The target was the Jacalin-type lectin domain-containing protein from Hordeum vulgare subsp. vulgare.

Target sequence: MSKPVKIGLWGGVGGQPRDVKHAPHRLARVEISGADAIHSIKFTYEDHAGDQHVEGAWGAPSGNKHTLDLEDTEYVTEISGTYGRWGSVSSIVTSLKFVTNNGQTIECGSAGSGGSFHVPVTHGGQITGFFGRVGDLIDAIGIYVLP

Starting minibinder sequence: RKFKDDDRFAFIIRDLETNTYNVYGISFKNYAKELKEALKEELGKIGVSEEEIDKLVEELVKKVEKRIEKGELDVVEIEIVGKGKFKITLYSID

Predicted complex (target, then binder):
Amino acid sequence: MSKPVKIGLWGGVGGQPRDVKHAPHRLARVEISGADAIHSIKFTYEDHAGDQHVEGAWGAPSGNKHTLDLEDTEYVTEISGTYGRWGSVSSIVTSLKFVTNNGQTIECGSAGSGGSFHVPVTHGGQITGFFGRVGDLIDAIGIYVLP
Amino acid sequence: RKFKDDDRFAFIIRDLETNTYNVYGISFKNYAKELKEALKEELGKIGVSEEEIDKLVEELVKKVEKRIEKGELDVVEIEIVGKGKFKITLYSID
Repeated sequence: MSKPVKIGLWGGVGGQPRDVKHAPHRLARVEISGADAIHSIKFTYEDHAGDQHVEGAWGAPSGNKHTLDLEDTEYVTEISGTYGRWGSVSSIVTSLKFVTNNGQTIECGSAGSGGSFHVPVTHGGQITGFFGRVGDLIDAIGIYVLP
Repeated sequence: RKFKDDDRFAFIIRDLETNTYNVYGISFKNYAKELKEALKEELGKIGVSEEEIDKLVEELVKKVEKRIEKGELDVVEIEIVGKGKFKITLYSID
């Protein structure tokens, strides 16, 4: 049984750590909110036994809301985002975009002048969950990948 | 630790200029071939020749074998310098 790999963390050092309580094997649903930054993430994942677990909302949901519902054969194959200065905070997650194998996308936030990241998992792998640092916004994000 | 033929690894090619992480699942049995295929796909896009890729695979395989000999192959990080800067991570996911 393959275990997911953690990739990240992108953003700043504020907030508190957040992580899943079970190894995520399949992502079923993602909800993000934000405006000029990512305000919240909430997600549903399945563990290796197929049991569903919900994390979040991490952060304080507000602004524009986006939901990605994944059918049984649909999975997230790509994430990208930006991080950097927001107000007096030196680094937080400022934008996120998710792409599925069926071409569905959600996108939130605004790219700043800071850093970026891009993780295409297009060779039969998928993004299955998240970890990060969270306050009232998403200070930093990382991903779980089953390649 | 001992690796089996069907043990799996995550092979991550990170482009340090774009901060792009290309992620592949590979098997222990055929890791050299699978590493070469992944490098050809990603580095071929930016014009790295097959000759350069073959040399990089040889260097990568030597590092992996040294780590296996020490029982340390859980994370292997290698920096490739050429038509860009790349960091490679090999991560056991068995």

All structures and binding outcomes described here were computed predictions, not measurements.

## Mutant 1

R8->Y/Y21->K/I93->A changed three binder positions. Y21, on strand 2, had rested against target I7, W10 and V119, hydrogen-bonding to W10 and pairing backbones with H118. R8 had grazed target S2 and P147, while I93 contacted both and paired backbones with target K3.

The mutant was predicted to weaken binding severely, leaving the starting design as the baseline. It could not be placed reliably on the target. Lysine in a hydrophobic patch was a plausible cause, though not an isolated one.

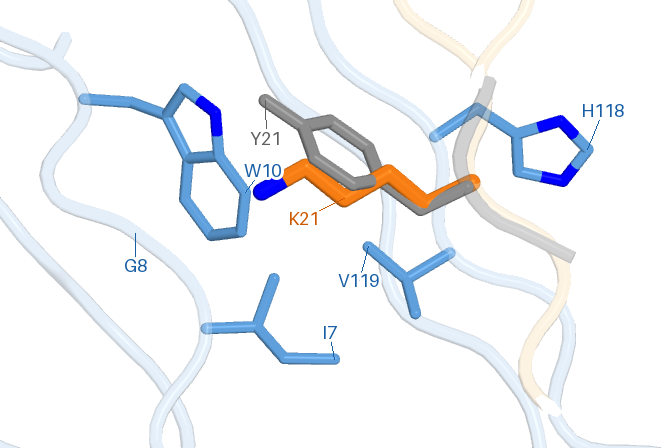
Y21->K laid onto the earlier pose near target I7, W10 and V119, with the old side chain gray, the new orange and target residues blue. Only one of the repeated predictions is pictured each time, with dashes for its possible hydrogen bonds; the description keeps to bonds found in a majority of the models.

## Mutant 2

In E42->R/Y91->L/I93->V, the helix residue E42 had brushed target H123, Y91 had met target V5, and I93 had touched target S2, K3 and P147.

Predicted binding was essentially unchanged, and the baseline stayed. L91 kept target V5 and V93 kept target P147, while R42 made no lasting contact. Smaller hydrophobic side chains seemed adequate at 91 and 93.

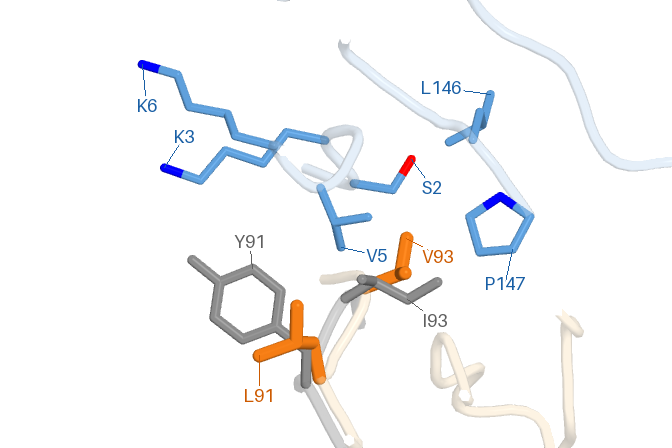
I93->V and Y91->L near target K3, V5 and P147.

## Mutant 3

L35->I/I93->V/D94->N combined the same loop swap at 93 with changes to L35, a helix residue off the interface, and D94, which had skimmed target M1 and S2.

The trio was predicted to improve binding and became the baseline. V93 retained target K3 and P147, I35 stayed off the interface, and N94 remained marginal. Binder V23 gained backbone hydrogen bonds with target P120 and T122. Longer strand pairing may have helped, but no single swap could be credited.

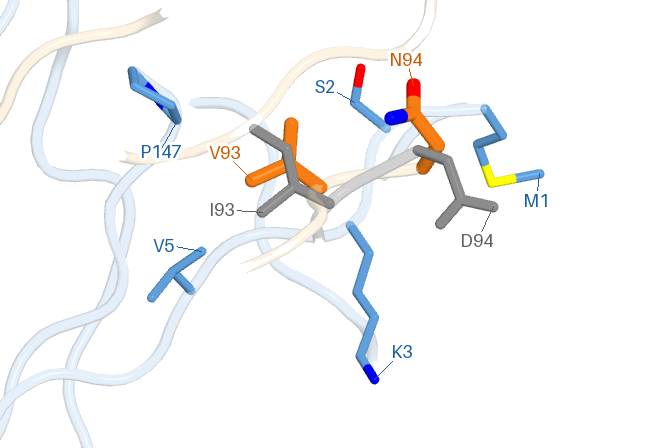
I93->V and D94->N beside target M1, S2, K3 and P147.

## Mutant 4

A10->W/Y24->T/V93->Q replaced A10, on strand 1 against target P147; Y24, against target T122 and H123; and V93, beside target K3 and P147.

The prediction was for greatly impaired binding, with no dependable placement. Tryptophan may have been too large for the alanine's space, although either other swap could have contributed.

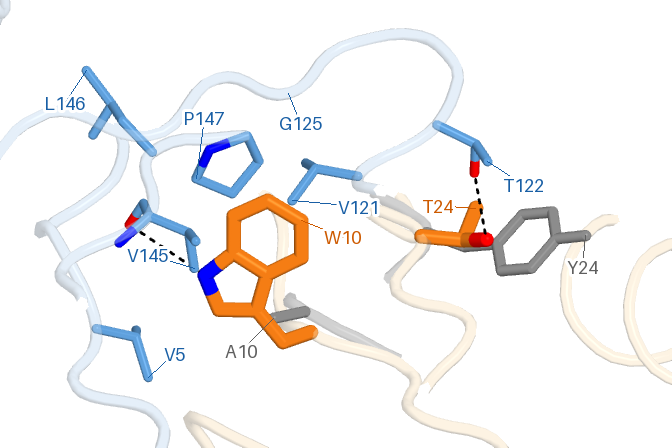
A10->W and Y24->T among target V5, T122 and P147.

## Mutant 5

Y21->E changed only the tyrosine lying against target I7, W10 and V119.

This alone was predicted to weaken binding sharply. Glutamate kept target V119 and the H118 backbone pairing but lost I7 and W10. A charged group probably made a poor substitute for a ring covering nonpolar surface.

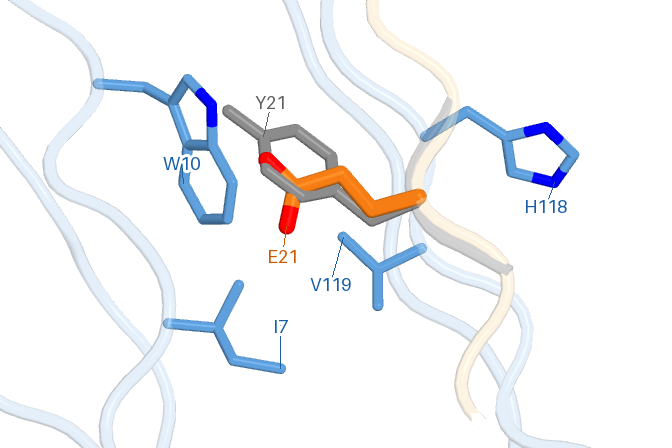
Y21->E beside target I7, W10, H118 and V119.

## Mutant 6

Before R8->K/I12->V/V93->S, R8 had lightly touched target P147, I12 had leaned on target I7, and V93 had met target K3 and P147.

Modelled binding hardly moved, and the swaps were not kept. V12 and S93 made only slight contact, but K8 engaged target S2 and P147, and binder D7 reached target M1. The gains may have offset the losses.

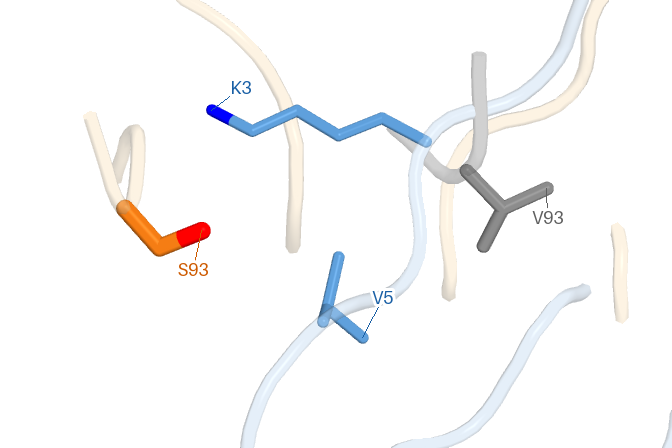
V93->S near target K3 and V5, with the old binder laid onto the new pose.

## Mutant 7

Y21->N put a small amide in place of the ring contacting target I7, W10 and V119.

It was predicted to impair binding. Like glutamate, asparagine held target H118 and V119 but lost I7 and W10, suggesting that losing the ring was costly even without adding a charge.

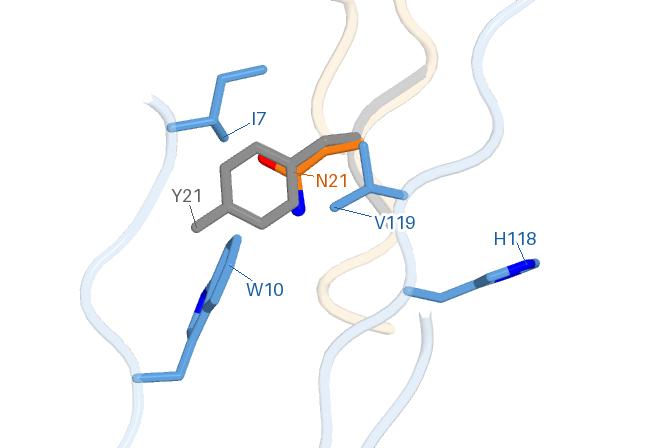
Y21->N facing target I7, W10, H118 and V119.

## Mutant 8

Y21->D/V23->Y/S92->D altered that tyrosine again, along with V23, which had touched target V121 and paired with P120 and T122, and S92, which had grazed target V5.

Together they were predicted to weaken binding. The binder shifted, with Y23 reaching target I7, V145 and P147 but losing the T122 bonds, and D21 missing target W10. The new ring apparently could not make up for the disruption along strand 2.

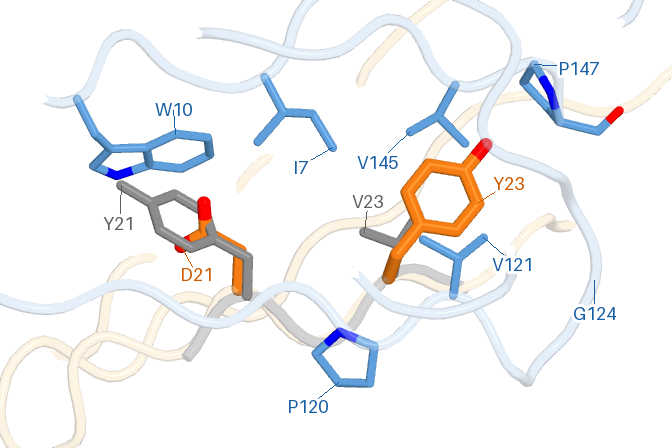
V23->Y and Y21->D among target I7, W10, V121 and P147.

## Mutant 9

Y21->F removed just the hydroxyl from the tyrosine that hydrogen-bonded to target W10.

Binding was predicted to stay about level, so the baseline kept tyrosine. Phenylalanine lost that bond but still covered target I7, W10 and V119, implying that the ring mattered more than its hydroxyl.

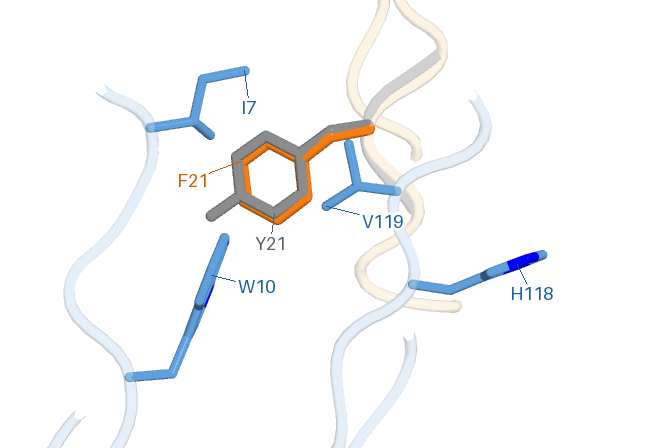
Y21->F with target I7, W10, H118 and V119.

## Mutant 10

N22->Y enlarged a strand 2 residue that had only just reached target P120.

The swap was predicted to strengthen binding and joined the baseline. Y22 settled against target P120, probably because aromatic faces stack well on proline rings. Elsewhere, binder R1 and D7 gained contacts with target K3 and M1, while a few others lapsed, including binder E41's hydrogen bond to target H123.

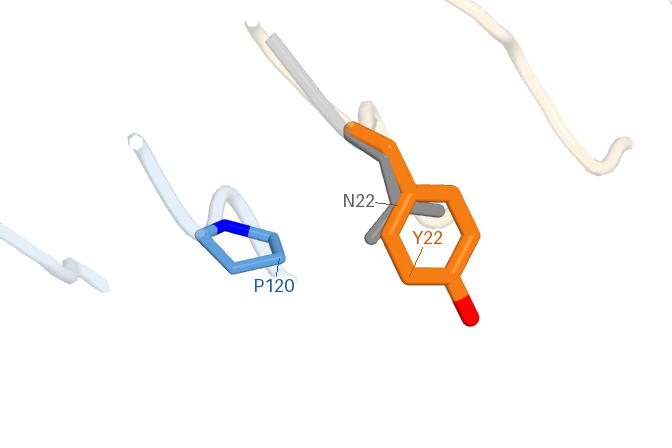
N22->Y next to target P120.

## Mutant 11

Y21->N, now beside Y22, again removed the ring that covered target I7, W10 and V119.

On this baseline it was predicted to impair binding severely. N21 lost target I7 and W10 as before, and binder R1 and D7 gave up recent gains. The neighbouring tyrosine apparently could not stand in for Y21.

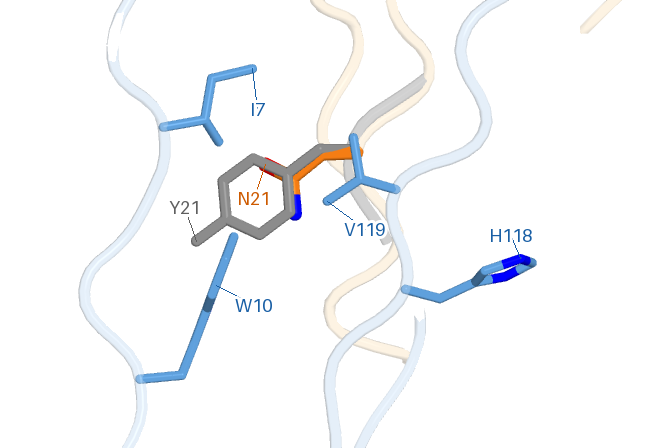
Y21->N near target I7, W10, H118 and V119.

## Mutant 12

A10->I added bulk where alanine sat against target V5 and P147.

Weaker binding was predicted. I10 kept both contacts and added target V145, but binder R1, D7 and R8 each lost an interaction. The larger side chain may have nudged the binder's N-terminal segment out of position.

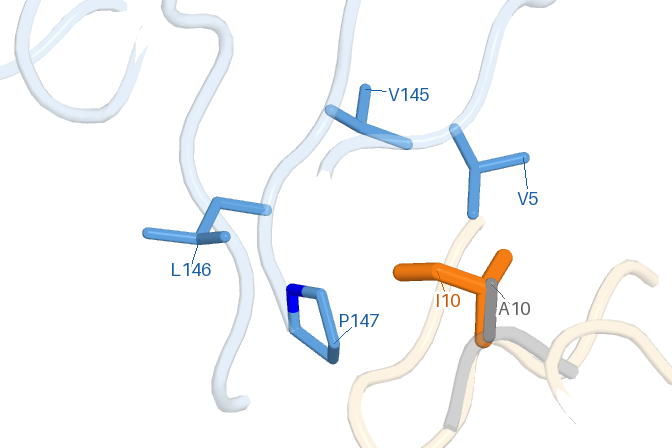
A10->I among target V5, V145 and P147.

## Mutant 13

I12->T/N19->T/D74->E spanned three strands. I12 had contacted target I7 and D74 target K3, while N19 had lain against target F117 and hydrogen-bonded to the S116 and H118 backbones.

The combination was predicted to weaken binding greatly. T19 still bonded to target S116 and H118 but lost F117, T12 scarcely reached target I7, and E74 disengaged. Reduced nonpolar contact at several sites was a likely cause.

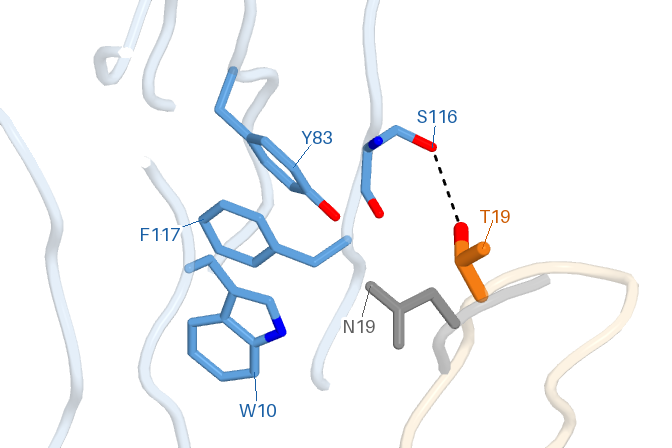
N19->T near target W10, Y83, S116 and F117.

## Mutant 14

In R1->K/D74->R/Y91->F, both R1 and D74 had touched target K3, and Y91 had brushed target K6.

These swaps were predicted to impair binding. R74 reached target K3, P4 and V5, but K1 and F91 made no stable contact, and binder V93 lost target K3. Turning an acid into a base beside that lysine may have been unfavourable.

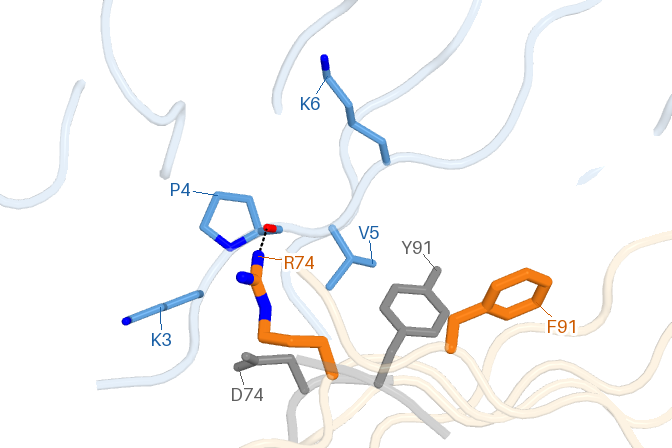
D74->R and Y91->F along target K3, P4, V5 and K6.

## Mutant 15

N19->A/Y22->K/Y24->I ran along strand 2, where N19 had engaged target S116 through H118, Y22 target P120, and Y24 target H123.

Binding was predicted to weaken. K22 and I24 kept their partners, whereas A19 retained only the backbone pairing with target H118. Losing the amide, either ring or some combination could have been responsible.

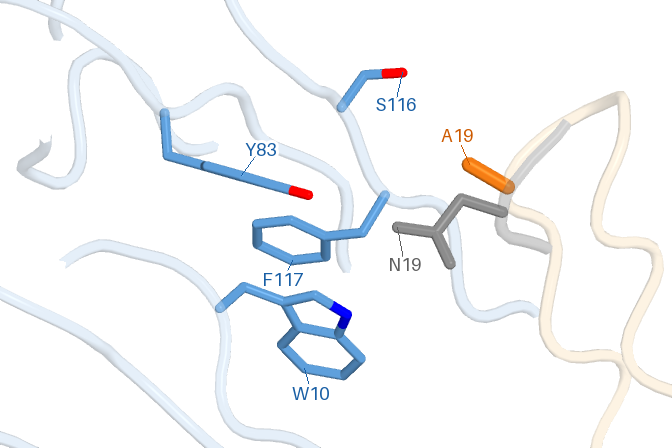
N19->A beside target S116 and F117.

## Mutant 16

V93->I restored the starting residue where valine had touched target K3 and hydrogen-bonded to it through the backbone.

No appreciable change in binding was predicted, and valine stayed. I93 added target V5, and binder D74 formed a salt bridge with target K3. These extra contacts did not explain the flat result; either side chain seemed to fit.

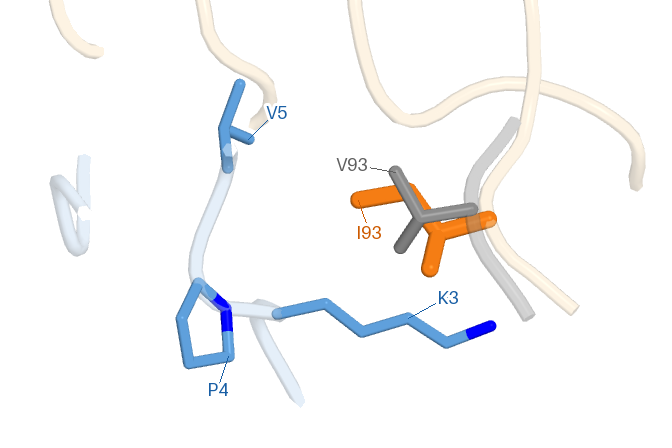
V93->I near target K3, P4 and V5.

## Mutant 17

R1->Y/A10->E/D74->V replaced two residues touching target K3 and the alanine against target V5 and P147.

The mutant was predicted to impair binding heavily. Y1 and V74 lost their hold on the target, while E10 remained against target V5 and P147. A carboxylate on that nonpolar surface was probably costly, though its share could not be separated.

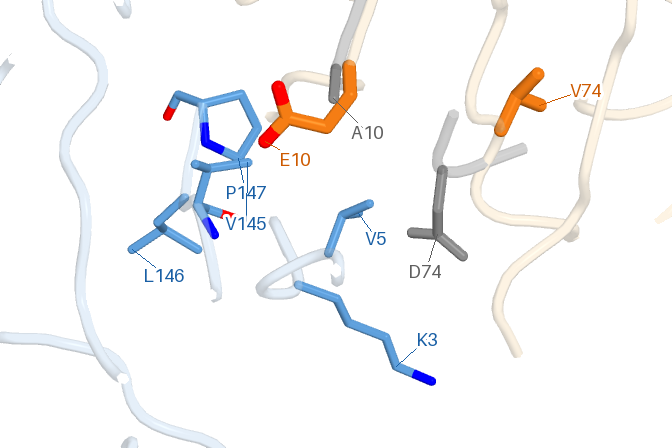
A10->E and D74->V among target K3, V5 and P147.

## Mutant 18

G25->Y put a large ring on a strand 2 glycine that had skimmed target T122, H123 and P147.

Much weaker binding was predicted. Y25 touched target S2, V5, L146 and P147 and hydrogen-bonded to the K3 backbone, but the binder shifted, and its R1 and D7 lost interactions. The original arrangement likely had no room for the ring.

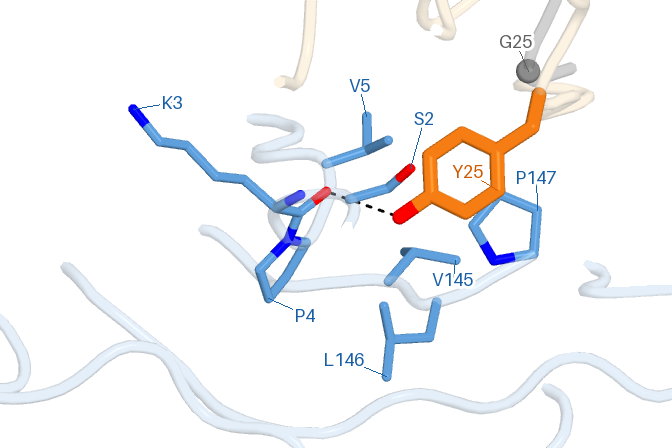
G25->Y near target S2, K3, V5 and P147, with the old binder laid onto the new pose.

## What the predictions favoured

The best design was mutant 10, carrying N22->Y/L35->I/I93->V/D94->N. Together these swaps were predicted to strengthen binding greatly over the start.

Final sequence: RKFKDDDRFAFIIRDLETNTYYVYGISFKNYAKEIKEALKEELGKIGVSEEEIDKLVEELVKKVEKRIEKGELDVVEIEIVGKGKFKITLYSVN

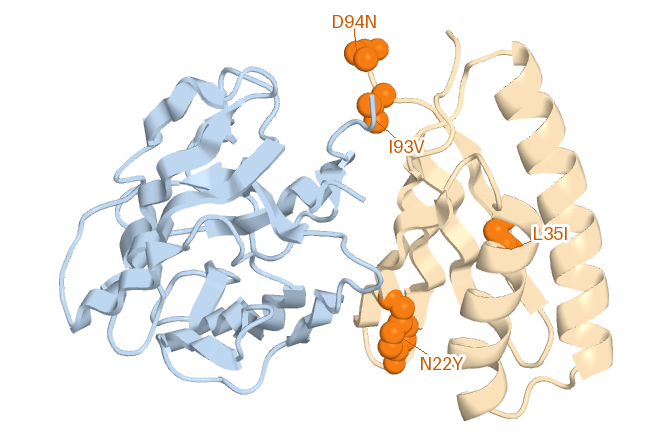
The final complex, with the target pale blue, the binder pale orange and side chains that differ from the start as orange spheres.

The predictions favoured a binder whose strand 2 paired backbones with target H118, P120 and T122. The clearest preference was an aromatic ring at binder position 21, tyrosine or phenylalanine, over target I7, W10 and V119. Tyrosine at 22, against target P120, also helped. Asparagine at 19 and a hydrophobic residue at 12 looked useful, although only combined swaps tested them, and position 93 accepted valine or isoleucine.

Small residues were preferred near target P147, with alanine at binder position 10 and glycine at 25. The changes to avoid were bulk at those sites, even when it added contacts, and charged or small polar residues at 21. Less certainly, the predictions also disfavoured a charge at 10 and replacing binder D74 beside target K3.